Engineer: The target is peptide methionine sulfoxide reductase from Jannaschia: MTSARAEAVAAALARLPLGAFRGRSQGRDWLVVRSTFAGGASEKLVARSLDGTGYVSLNLYRLEAGPRLKPCEMPAQRVADFLADLTVPGPPPVTRDGARSPRGRR

The starting design is an 81-residue minibinder: SRLEIKRLKEEIKPLQVEIRALRRIIAKYMKKPIAATSREDGAEAARINAKYVEEQDALDTKVFMKEYRIEKLEAEIAAQQ

In silico complex, binder last:
Amino acid sequence: MTSARAEAVAAALARLPLGAFRGRSQGRDWLVVRSTFAGGASEKLVARSLDGTGYVSLNLYRLEAGPRLKPCEMPAQRVADFLADLTVPGPPPVTRDGARSPRGRR
Amino acid sequence: SRLEIKRLKEEIKPLQVEIRALRRIIAKYMKKPIAATSREDGAEAARINAKYVEEQDALDTKVFMKEYRIEKLEAEIAAQQ
Repeated sequence: MTSARAEAVAAALARLPLGAFRGRSQGRDWLVVRSTFAGGASEKLVARSLDGTGYVSLNLYRLEAGPRLKPCEMPAQRVADFLADLTVPGPPPVTRDGARSPRGRR
Repeated sequence: SRLEIKRLKEEIKPLQVEIRALRRIIAKYMKKPIAATSREDGAEAARINAKYVEEQDALDTKVFMKEYRIEKLEAEIAAQQ
């Protein structure tokens, strides 16, 4: 499936860290694992909410014809919505209210 | 053509069984980093989970390549009509 949705998912994945990280989406905190294989031609993301109730999983394949999204037993729109709302803590904020880091570690 | 499509579909079935088994293992090991009481326990559980995710990716990719081949074969059959 080489749709606008697949393009949006591919772009969202490209902005995420590789490996395991924490993020926030849909009002919940998540443990996320983003992995790339075959030199980046194959990507996998698995996420589980910290409260244990949410689960998201997908593969994305980057073909010559464009990205191909393959959700893991869930609707493609659920994956797209999750990634569209996913925020990842960046470097500690330097704004007025960011004197303490969110975790106390960097 | 059609025979090759049937053969590919039969090859996919056992791979999907393995993938489902790995999904259960991954889901179990993802809970361990969440529930870990120490940073070291969480890090070790995440490393183990990463190995299972890599194995699942290899299987998912095998299935994807067979499905892609089926898609090409189906397109060739349709073009012959």

How does it sit?

Analyst: Two helices lie across the target's strands and nearby loops. On the first, binder M30 and I34 cover a patch formed by target L31, V46, A47, R48 and L50. On the second, binder D57 hydrogen-bonds to target S42 and N59, and binder F64 rests on target Y61, L63 and R68. Binder D60, E67 and E71 form salt bridges with target K44, K70 and R68, respectively. All structures and binding outcomes here are computed, not measured.

Engineer: What does D60L do?

Analyst: It underperforms the start in silico. Leucine cannot keep the aspartate's salt bridge to target K44, a plausible cost, though the variant has no reliable pose to inspect.

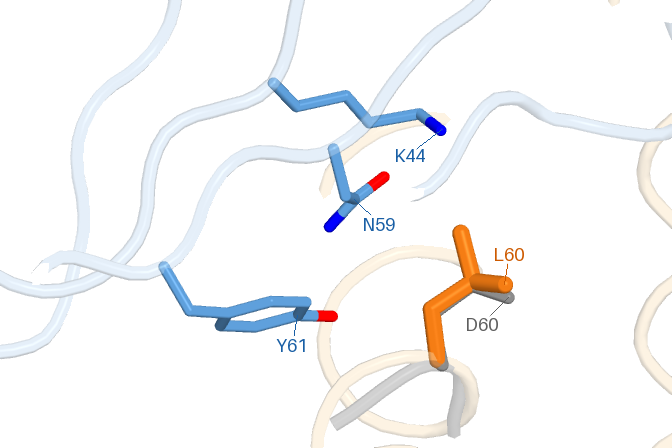
D60L near target K44, N59 and Y61, with the old side chain gray, the new one orange and target residues blue. The close-ups each come from a single predicted structure, whose polar contacts are dashed; the description keeps to bonds found in a majority of the models.

Engineer: And E71Y, farther along the second helix?

Analyst: The calculation disfavors it. The tyrosine's placement is uncertain, but it removes the charge that pairs with target R68, which may explain the result.

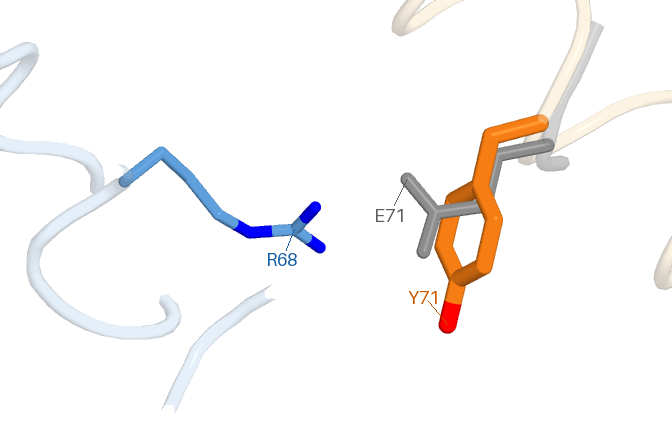
E71Y beside target R68.

Engineer: What about I34V+T61F?

Analyst: The pair is expected to hurt. Valine shortens a side chain touching target L31, R48 and L50, while phenylalanine adds bulk where threonine meets target Y61. Lost packing or crowding could be responsible, but no dependable structure emerges, and neither substitution is isolated.

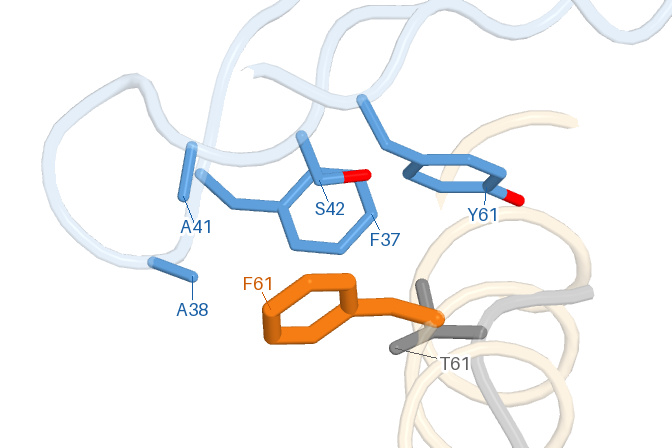
T61F with target F37, S42 and Y61.

Engineer: How does D57E fare?

Analyst: It underperforms in silico. The aspartate lies against target F37 and hydrogen-bonds to S42 and N59. Glutamate keeps the charge, so its extra length may spoil that geometry, although its own contacts are unresolved.

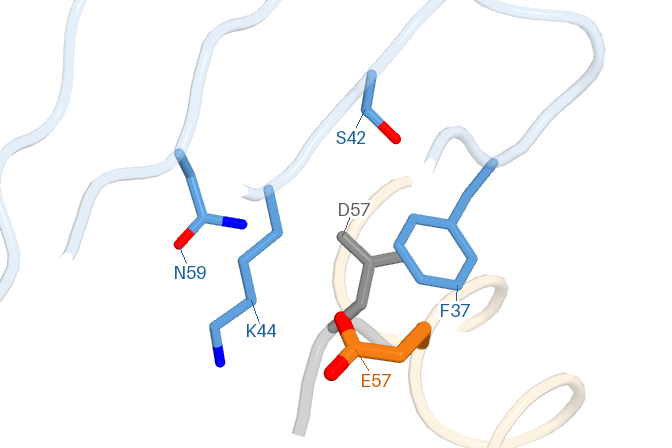
D57E among target F37, S42, K44 and N59.

Engineer: What happens with D60Q?

Analyst: The calculation is about even, so the start remains the baseline. The salt bridge to target K44 becomes a hydrogen bond, with added packing on target N59 and a backbone hydrogen bond to target Y61. Set beside leucine, this suggests that polar bonding matters more here than charge.

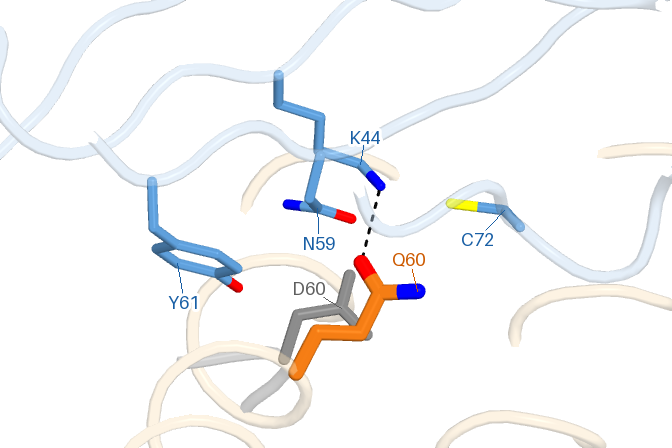
D60Q with target K44, N59, Y61 and C72.

Engineer: And R23Q, on the first helix?

Analyst: It is expected to make little difference and is not kept. Glutamine still touches target E73 but loses the salt bridge, which therefore seems dispensable.

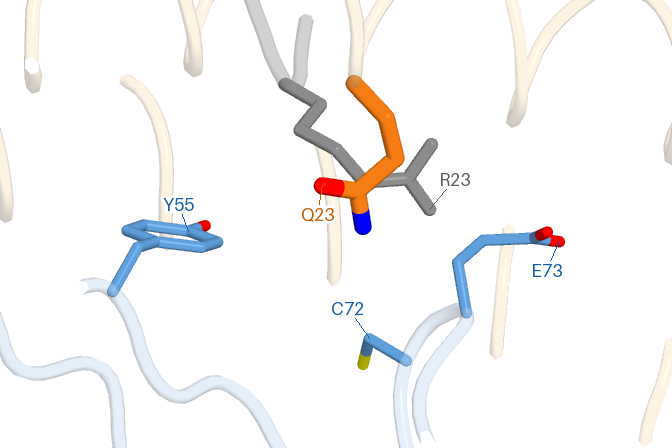
R23Q near target Y55, C72 and E73.

Engineer: What does A27I do?

Analyst: It outperforms the start in silico and becomes the baseline. Alanine has no steady contact, whereas isoleucine reaches target R48 and Y55, probably filling spare room with nonpolar surface. Nearby, binder R23 shifts its packing from target E73 to Y55, and binder R20 gains a salt bridge to target E73.

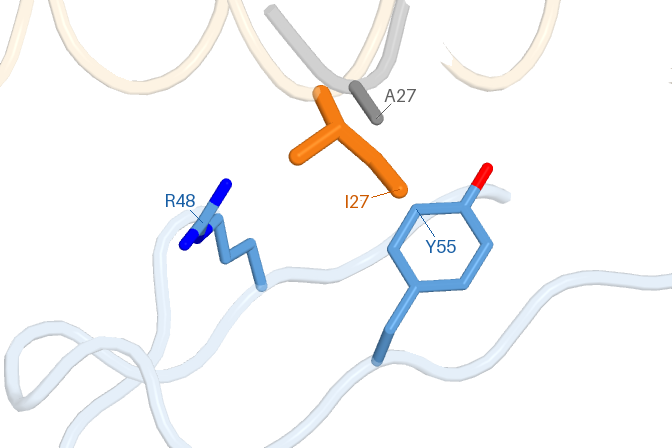
A27I beside target R48 and Y55.

Engineer: How about M30A+F64A?

Analyst: This step is strongly disfavored by the calculation. In the baseline, binder M30 covers target L31, V46, A47 and R48, and binder F64 covers target Y61, L63, R68 and K70. The alanines presumably strip a hydrophobic anchor from each helix. No trustworthy pose remains, and their separate costs are unknown.

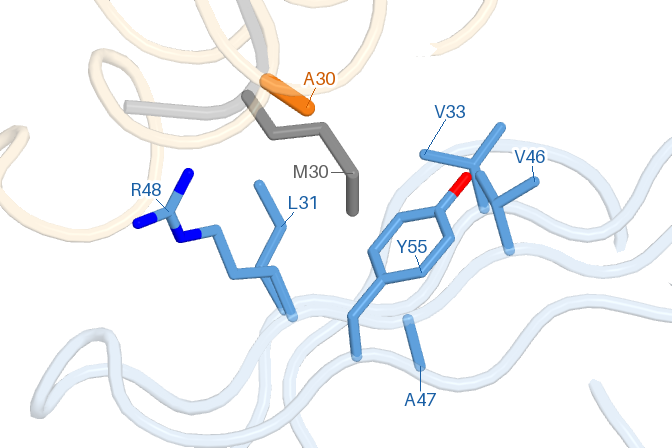
M30A, overlaid on the earlier design's pose, with target L31, V46, A47 and R48.

Engineer: And M30Y+E71V?

Analyst: It underperforms by a wide margin in silico. A rigid tyrosine may not fit where flexible methionine does, and valine cannot form a salt bridge with target R68. The prediction settles on no clear arrangement, so either or both could be responsible.

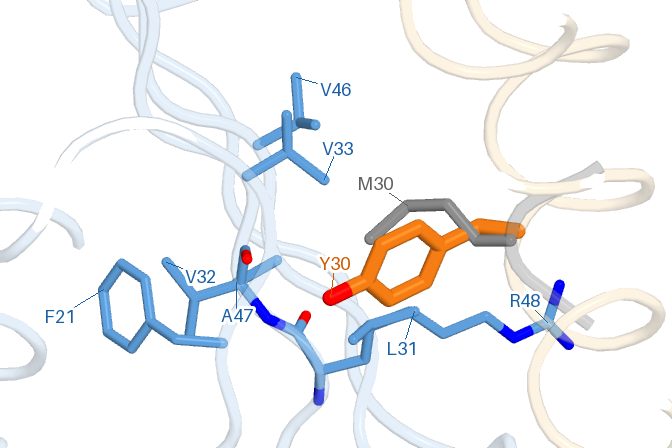
M30Y, overlaid on the earlier design's pose, with target L31, V33, V46 and R48.

Engineer: What comes of D57H?

Analyst: The calculation strongly favors it, and it joins A27I in the baseline. Histidine keeps the contact with target F37 and the hydrogen bonds to S42 and N59, while adding packing against target K44 and Y61. Binder D60 also trades a backbone hydrogen bond to target Y61 for a hydrogen bond to N59. The ring seems to fill the site while preserving a polar geometry that glutamate may miss.

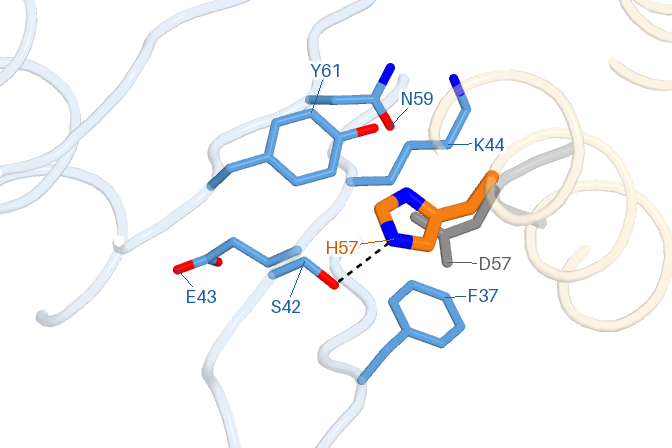
D57H among target F37, S42, K44, N59 and Y61.

Engineer: What about Q56Y+E71G?

Analyst: Together they are expected to hurt greatly. Binder Q56 lies against target K44 and hydrogen-bonds to it, which tyrosine may not reproduce. Glycine removes the salt bridge to target R68 and tends to destabilize helices. Without a credible pose, these remain possibilities.

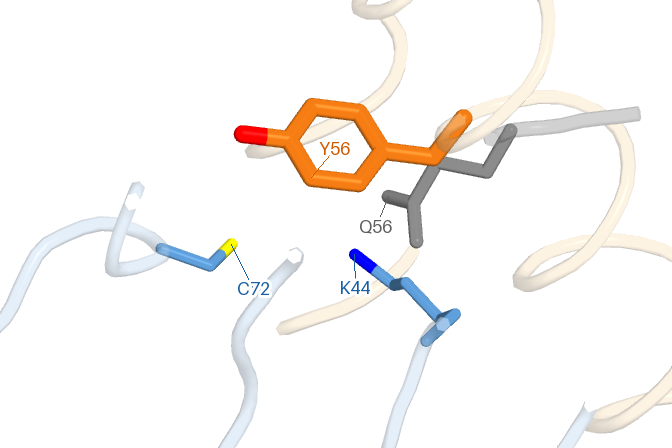
Q56Y near target K44 and C72.

Engineer: How does I27Q compare?

Analyst: It is roughly level in silico, so isoleucine stays. Glutamine still rests on target Y55 and hydrogen-bonds to target R48, though it no longer packs there. Reaching these residues may matter more than being strictly nonpolar.

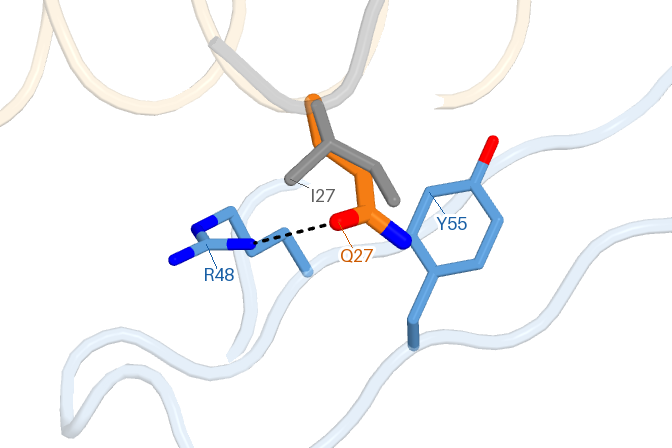
I27Q beside target R48 and Y55.

Engineer: And H57K?

Analyst: It is heavily disfavored by the calculation. Lysine still touches target F37 and K44, but loses the packing on target Y61 and the hydrogen bonds to S42 and N59. Those losses probably matter, and a positive charge beside target K44 may add to the cost.

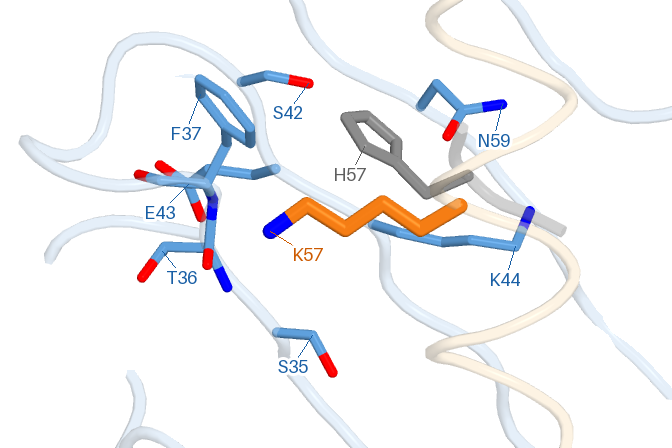
H57K among target F37, S42, K44 and N59.

Engineer: What does R23M do?

Analyst: The calculation shows no real preference, and arginine stays. Methionine keeps the contact with target Y55 while giving up a hydrogen bond to the backbone of target C72. As with glutamine, the arginine's charged tip appears to contribute little.

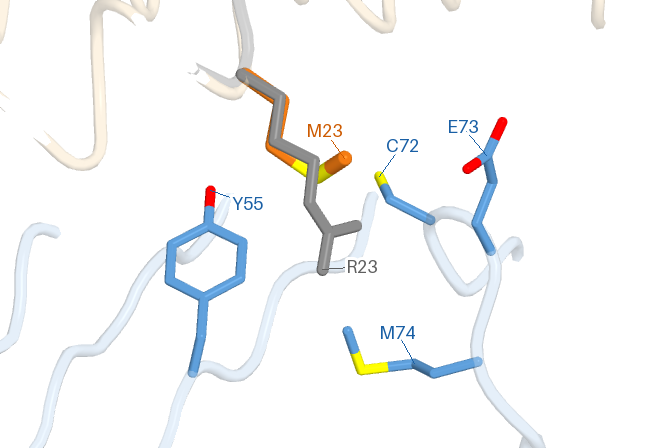
R23M near target Y55, C72, E73 and M74.

Engineer: How about P33M+Y68L?

Analyst: This step far outperforms the baseline in silico, and both substitutions carry forward. Methionine touches target L31, as proline does, while leucine only grazes target L63 and R68 where tyrosine rests against R68. These contacts do not explain the gain. Replacing proline might relieve helical strain, but neither substitution can be credited alone.

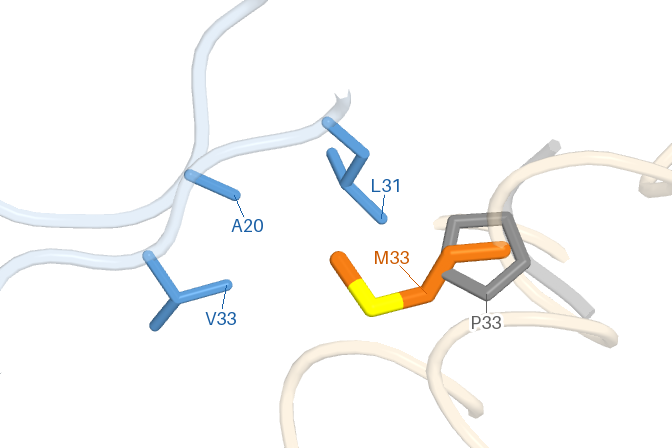
P33M with target A20, L31 and V33.

Engineer: What happens with K31E?

Analyst: Little change is expected, and it is not adopted. Binder K31 sits close to the like-charged target R48, and glutamate turns that into a salt bridge. The contacts leave the lack of benefit unexplained, although exposed salt bridges often add little because water competes for both charges.

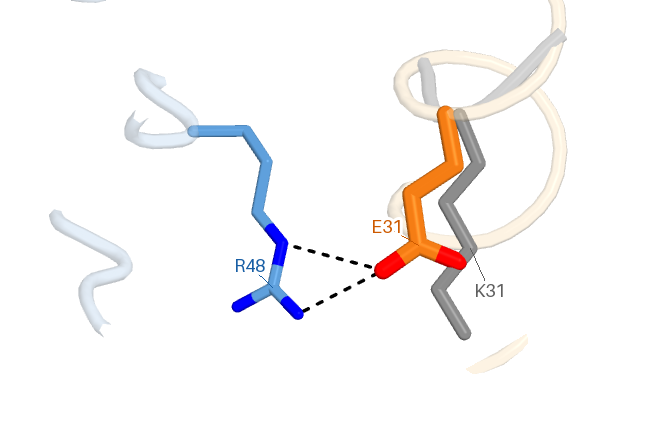
K31E beside target R48.

Engineer: And R23Q+E71D?

Analyst: The pair underperforms severely in silico. Glutamine loses the contact with target Y55, and the shorter aspartate scarcely reaches target R68. The binder shifts: its R20 leaves target E73, and its M30 and I34 replace I27 against target Y55. Since R23Q alone is neutral in the starting design, E71D is the likelier cause, though the background differs.

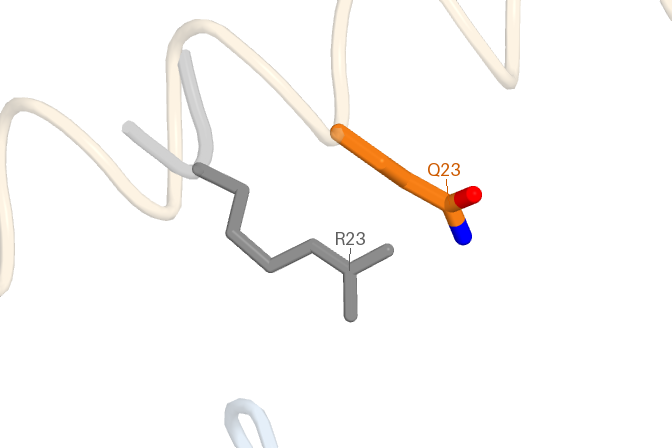
R23Q, with the old binder overlaid on the new pose and no target residue near enough to draw.

Engineer: Which design comes out best overall?

Analyst: The one carrying A27I+P33M+D57H+Y68L, which far outperforms the start in silico and has a confidently predicted interface. Its sequence is: SRLEIKRLKEEIKPLQVEIRALRRIIIKYMKKMIAATSREDGAEAARINAKYVEEQHALDTKVFMKELRIEKLEAEIAAQQ

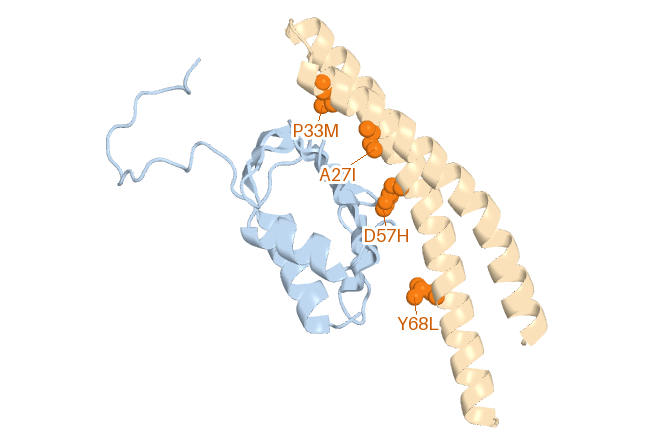
The final complex, with the target pale blue, the binder pale orange and side chains that differ from the start as orange spheres.

Engineer: So what does this target want from a binder?

Analyst: The predictions favor hydrophobic cover from both helices: binder M30 and I34 over the patch around target L31 and R48, and binder F64 against target Y61 and L63. At binder position 27, they favor a side chain long enough to reach target R48 and Y55, such as isoleucine or glutamine. At binder position 57, they prefer histidine, which combines packing against target F37 and Y61 with hydrogen bonds to S42 and N59. Binder M33 and L68 are favored as a pair.

Around that core, binder D60, E67 and E71 meet the target's positive side chains. Binder position 60 accepts aspartate or glutamine, while position 71 appears to need glutamate's charge and reach. Binder positions 23 and 31 are more tolerant.

The predictions argue against leucine at binder position 60, glutamate or lysine at 57, replacing E71, and trimming M30 and F64 together. Every variant that introduces tyrosine or phenylalanine is also disfavored, though most carry a second substitution. Added bulk seems best placed where it reaches new target surface while keeping the existing hydrogen bonds.